Biochemist: The target is a HicB-like antitoxin domain-containing protein from Bradyrhizobium.

Target sequence: MDVTYYVALPFVIADDGLAAGEAVECLSANAAVMRAEALSRKPGCAGAVAFSRTGDPSSGDFSDAKLIRKFGEVPDDLSTL

Starting nanobody, numbered sequentially along the chain: QVQLQESGGGLVQPGGSLRLSCAASGFTFSLSIMSWVRQAPGEGREWVSFILLAGGHKYYADSVKGRFTIARDNVKNTLYLLMDSLKSDDTAVYYCAKRSLLARAGEPYYWGQGTQVTVSS

The two are predicted to dock like this:
């Protein structure tokens, strides 16, 4: 029984580069894309990503995050955040 | 250092209730997926519940649906499991587990020490 969740994650400018802001969970891929675009346009925001992850909550096995769309400046490797 | 400390376990009669808590520190709680996992003696681990981000999606094993409620408080960095209508089959050590929202597939979860729940007449 796989489930998919969708996230919009903004990135803000910090002393040593980009830092993750507050993640927003979304109900669909399109909603995550729309939210990421809106977040990327806010003052102080350098960029944002929309991504999904699919897995099985009954086993705790989830795939790598799947990038759906990026806007503006985002880190090259998201797993290091 | 990642720390997860469970509490609230104990001995309870069938039909009773317990509330488990997991105090978390050493990581960004609001960017972590939190879950409860239980293990009965001589059995494998069972993933009981997940809660995403700020209380968005919640998932429950079929064995506990309608009886257990997961919740998180991102201000207090605390995860909760409210257990109602407890049955003998719920007897297990209950662990709080966390994984970063951005962790790669196959990366291990961080686990607490566990709290014993015993349902016995």

Structural biologist: All structures and binding effects here are computed from a model's assessment of the interface, rather than measured.

Biochemist: What does p.Leu53Glu/p.His57Asn do in CDR2?

Structural biologist: It is predicted to diminish binding. Originally, binder Leu53 rests against target Val7, Ala23 and Glu25, and binder His57 hydrogen-bonds to that glutamate. The variant cannot be placed reliably, so repulsion between glutamates is only an inference.

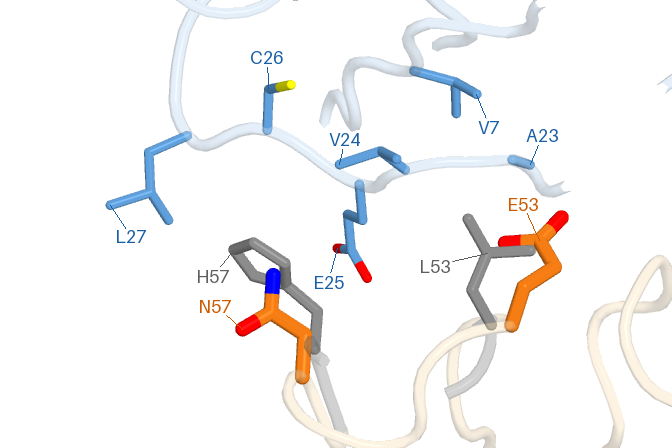
Edits p.Leu53Glu/p.His57Asn overlaid on the earlier pose near target Val7, Ala23 and Glu25, with old side chains gray, new ones orange and target residues blue. Only one of the repeated predictions is pictured each time, with dashes for its possible hydrogen bonds; the discussion ignores those that don't recur across predictions.

Biochemist: And p.Ile33Met, in CDR1?

Structural biologist: This edit is computed to be favorable and becomes the running best. Both side chains touch target Tyr5, while binder Tyr59 trades target Val3 for Ser58. Flexible, unbranched methionine may fit more comfortably.

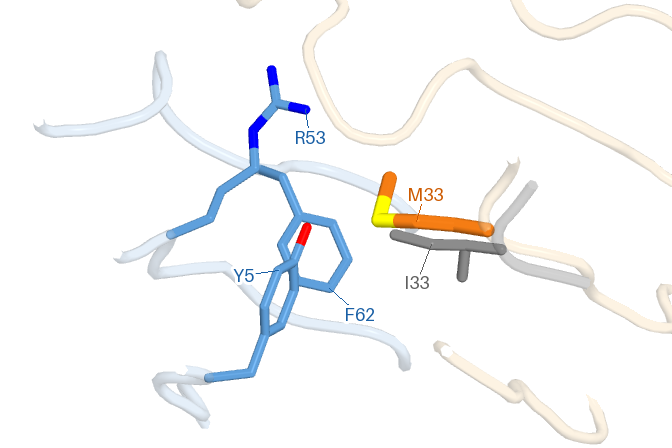
Edit p.Ile33Met beside target Tyr5, Arg53 and Phe62.

Biochemist: How about p.Arg99Phe/p.Ala105Tyr in CDR3?

Structural biologist: The pair is predicted to diminish binding sharply. Binder Arg99 had hydrogen-bonded to target Gly60's backbone, and binder Ala105's backbone to target Asp64. No dependable pose emerges; the rings might crowd this target loop.

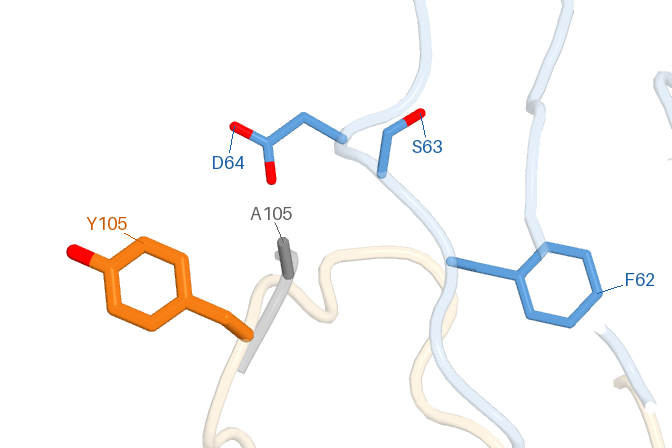
Edit p.Ala105Tyr overlaid on the earlier pose near target Phe62, Ser63 and Asp64.

Biochemist: What comes of p.Gly55Asn/p.Tyr109Trp?

Structural biologist: It is predicted to boost binding, and both edits stay. In CDR3, Trp109 preserves the hydrogen bond to target Gly60's backbone, and its larger ring also reaches target Phe62. That plausibly helps, though CDR2's position 55, without steady contact either way, could contribute.

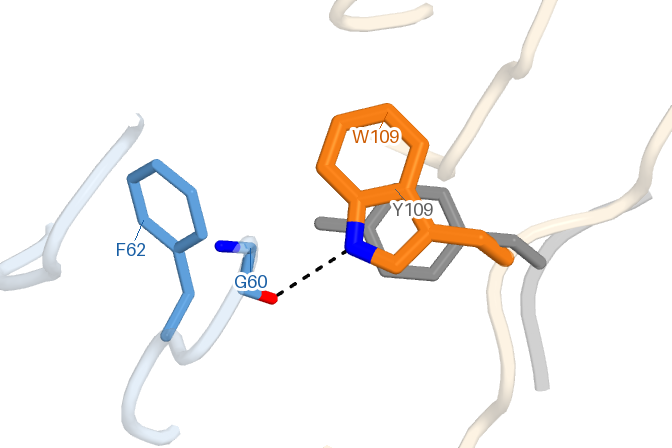
Edit p.Tyr109Trp beside target Gly60 and Phe62.

Biochemist: And p.Tyr59Trp/p.Leu101Ala?

Structural biologist: That trial is computed to be strongly unfavorable. In the running best, CDR2's Tyr59 lies against target Pro57 and Ser58, and CDR3's Leu101 against target Val7 and Phe51. Without a trustworthy new pose, added bulk and lost hydrophobic coverage both remain suspects.

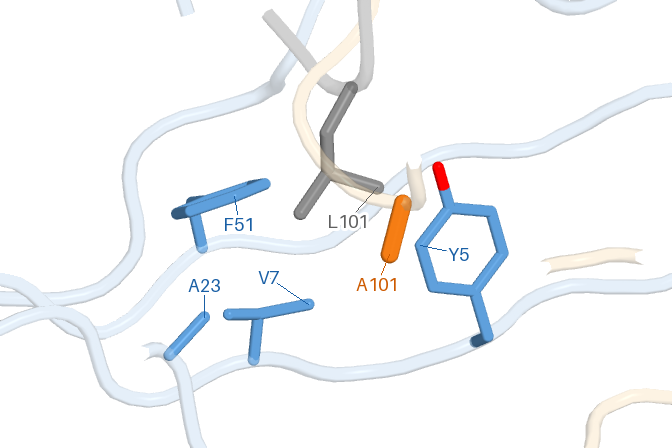
Edit p.Leu101Ala near target Tyr5, Val7 and Phe51.

Biochemist: How does p.Leu52Phe/p.Gly106Ser fare?

Structural biologist: It is computed to be favorable and carries forward. CDR2's Phe52 retains target Tyr5 and Glu25 and adds Val7, which binder Leu101 relinquishes. A flat ring may cover this strand better, but its effect is inseparable from that of CDR3's Ser106, which makes no persistent contact.

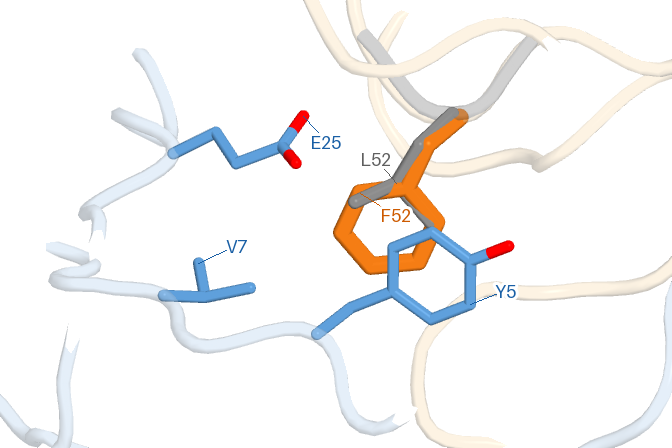
Edit p.Leu52Phe beside target Tyr5, Val7 and Glu25.

Biochemist: What about p.Ala103Val?

Structural biologist: Alone, it is predicted to diminish binding greatly. CDR3's Ala103 hydrogen-bonds through its backbone to target Arg53. Branched valine may obstruct that approach, although the variant's placement is too uncertain to tell.

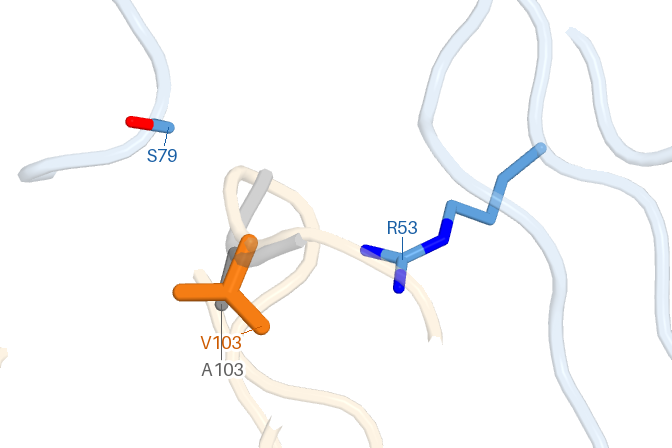
Edit p.Ala103Val overlaid on the earlier pose near target Arg53 and Ser79.

Biochemist: And p.Phe50Gly/p.Phe52Ser in CDR2?

Structural biologist: Together they are computed to be highly unfavorable. Glycine abandons binder Phe50's contacts with target Tyr5, Pro57 and Phe62. Serine hydrogen-bonds to target Glu25 but loses Val7, suggesting that a polar bond cannot replace so much aromatic surface.

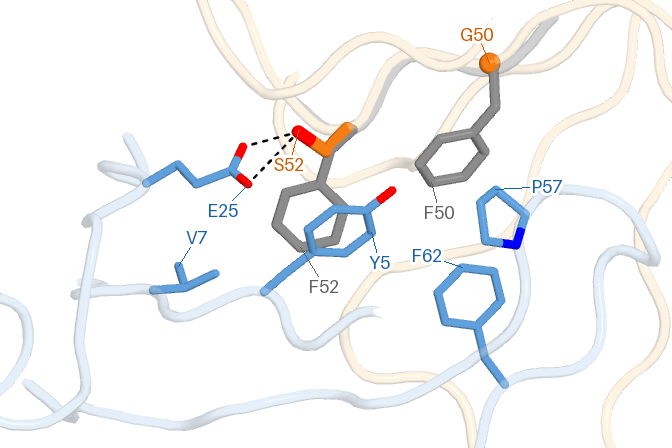
Edits p.Phe50Gly/p.Phe52Ser near target Tyr5, Glu25, Pro57 and Phe62.

Biochemist: What happens with p.Phe52Tyr/p.Gly56Val?

Structural biologist: This is predicted to diminish binding. Tyrosine keeps the same partners, and binder position 56 still only grazes target Glu25. The cost may be indirect: binder Leu53 leaves target Ala23 and Val24, while taking over binder His57's backbone bond to Glu25.

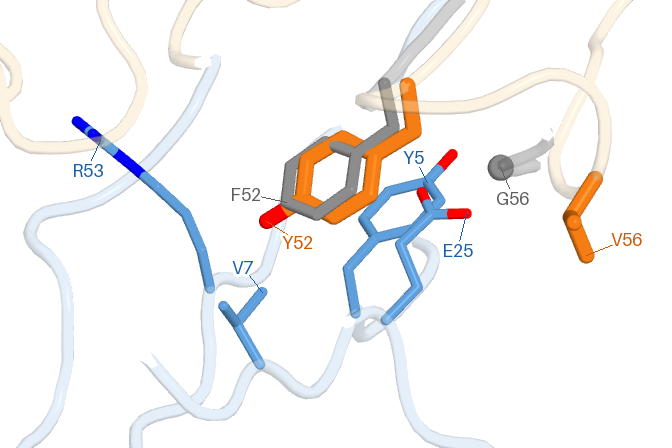
Edits p.Phe52Tyr/p.Gly56Val near target Tyr5, Val7 and Glu25.

Biochemist: And p.Ser32Ala/p.Ala54Leu/p.His57Arg?

Structural biologist: The combination is computed to be very unfavorable. In CDR2, Leu54 gains target Val7, Ala23 and Glu25, while Arg57 replaces histidine's contact with target Tyr5 and backbone bond to Glu25 with a salt bridge to that glutamate. Binder position 32 remains unengaged. Binder Phe50 and Phe52 lose target Tyr5 and Val7 respectively, perhaps outweighing the gains.

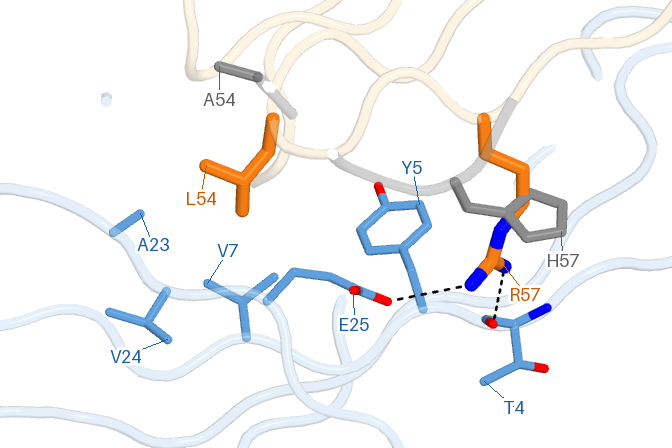
Edits p.Ala54Leu/p.His57Arg near target Tyr5, Val7, Ala23 and Glu25.

Biochemist: What does p.Met33Asp/p.Leu53Ala give?

Structural biologist: It is predicted to diminish binding substantially. Aspartate swaps methionine's contact with target Phe62 for a hydrogen bond to Tyr5, and alanine loses leucine's hold on target Ala23, Val24 and Glu25. Putting charge among aromatic rings while shedding nonpolar surface is probably costly.

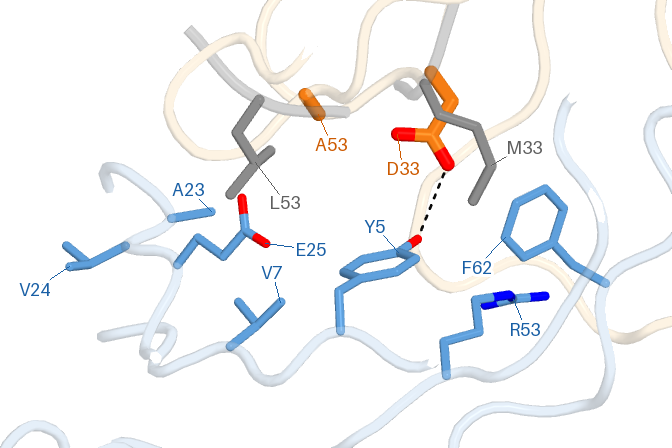
Edits p.Met33Asp/p.Leu53Ala near target Tyr5, Ala23, Glu25 and Phe62.

Biochemist: And p.Met33Arg by itself?

Structural biologist: That edit is computed to be strongly unfavorable. Arginine also gives up target Phe62 and hydrogen-bonds to Tyr5, but sits against target Arg53, where like charges may repel. Neutral methionine appears better suited here.

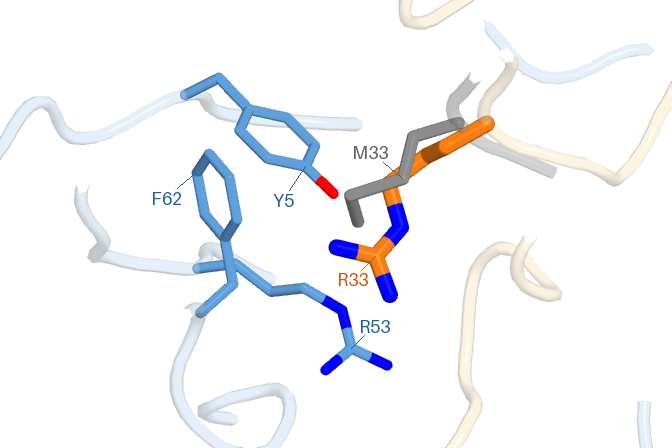
Edit p.Met33Arg beside target Tyr5, Arg53 and Phe62.

Biochemist: How about p.Phe50Leu/p.Phe52Trp?

Structural biologist: These edits are predicted to diminish binding severely. Leucine holds target Pro57 but loses Tyr5 and Phe62, and tryptophan loses target Val7. Binder Leu53 also disengages, so the paired phenylalanines seem to match this surface's shape better.

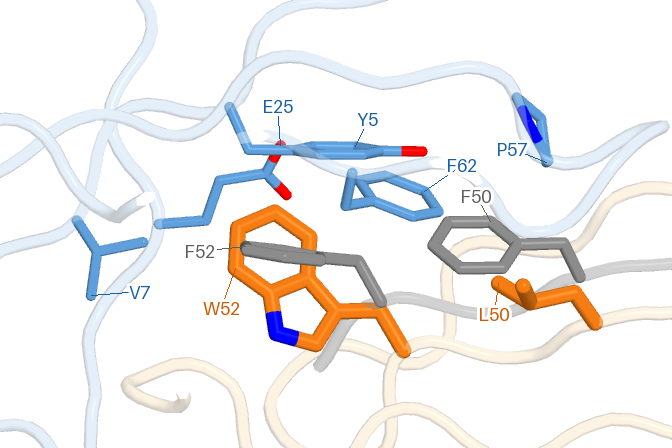
Edits p.Phe50Leu/p.Phe52Trp near target Tyr5, Val7, Pro57 and Phe62.

Biochemist: And p.Tyr59Phe/p.Leu101Phe?

Structural biologist: This trial is computed to be highly unfavorable. Binder Phe59 keeps tyrosine's partners, while binder Phe101 adds side-chain contact with target Tyr5, Val7, Phe51 and Arg53. However, binder Leu53 loses target Ala23 through Glu25. The added ring might displace CDR2, though the missing hydroxyl could also matter.

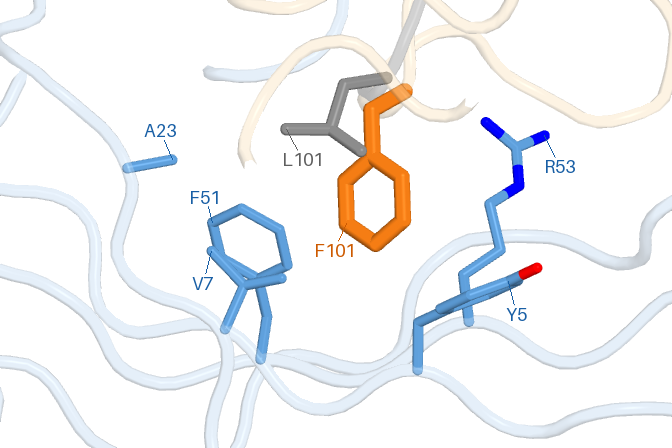
Edit p.Leu101Phe beside target Tyr5, Val7, Phe51 and Arg53.

Biochemist: What about p.Thr28Ile/p.Ala54Leu/p.Pro108Gly?

Structural biologist: The set is predicted to boost binding and becomes the running best. Unlike alanine, binder Leu54 covers target Val7, Ala23, Val24 and Glu25, partly taking over from binder Phe52 and Leu53. CDR1's Ile28 merely brushes target Ala20, and CDR3's position 108 still lacks a steady partner. Leu54 also appeared in an unfavorable combination, so any benefit may depend on its companions.

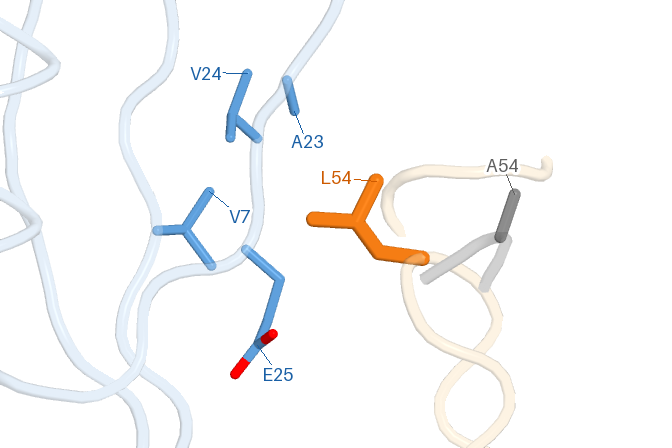
Edit p.Ala54Leu beside target Val7, Ala23, Val24 and Glu25.

Biochemist: And p.Ala103Tyr/p.Trp109Tyr?

Structural biologist: It is predicted to diminish binding considerably. Binder position 103 loses its backbone bond to target Arg53 and only skims Ser79. Binder Tyr109 still hydrogen-bonds to target Gly60, but lacks tryptophan's close fit against Gly60 and Phe62. Either loss could matter.

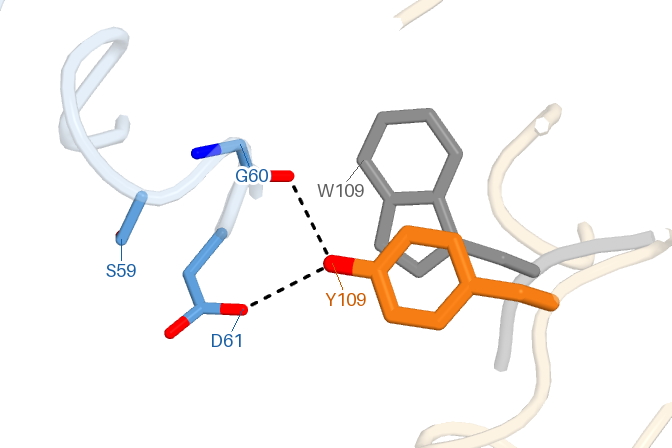
Edit p.Trp109Tyr near target Ser59, Gly60 and Asp61, with the old binder overlaid on the new pose.

Biochemist: Which design is best overall?

Structural biologist: The one carrying p.Thr28Ile/p.Ile33Met/p.Leu52Phe/p.Ala54Leu/p.Gly55Asn/p.Gly106Ser/p.Pro108Gly/p.Tyr109Trp. It is computed to be far more favorable than the start, with a confidently modelled interface.

Its sequence: QVQLQESGGGLVQPGGSLRLSCAASGFIFSLSMMSWVRQAPGEGREWVSFIFLLNGHKYYADSVKGRFTIARDNVKNTLYLLMDSLKSDDTAVYYCAKRSLLARASEGWYWGQGTQVTVSS

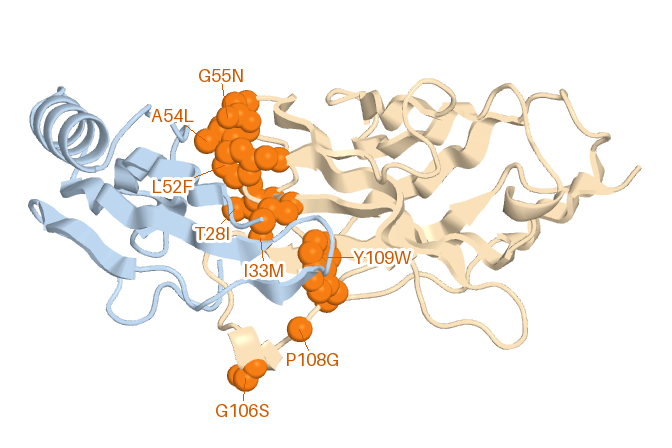
The whole final complex, with the target pale blue, the binder pale orange and side chains differing from the start as orange spheres.

Biochemist: So what does this target want from a binder?

Structural biologist: The predictions favor fitted, largely nonpolar coverage of its strands and neighboring loops. That means binder Phe50 and Phe52 on target Tyr5, binder Met33 and Trp109 on target Phe62, and a CDR2 leucine over target Ala23 through Glu25. The binder's aromatic Trp47 and Tyr59 line the target's Pro57 to Gly60 loop, while binder His57 hydrogen-bonds to target Tyr5.

In CDR3, they favor leucines at 101 and 102 against target Phe51, and alanines at 103 and 105, whose backbones bond to target Arg53 and Asp64. Single edits argue against arginine at binder position 33 and valine at 103. Combined edits suggest also avoiding aspartate at 33, replacing either CDR2 phenylalanine, or resizing Leu101, even when doing so creates new contacts.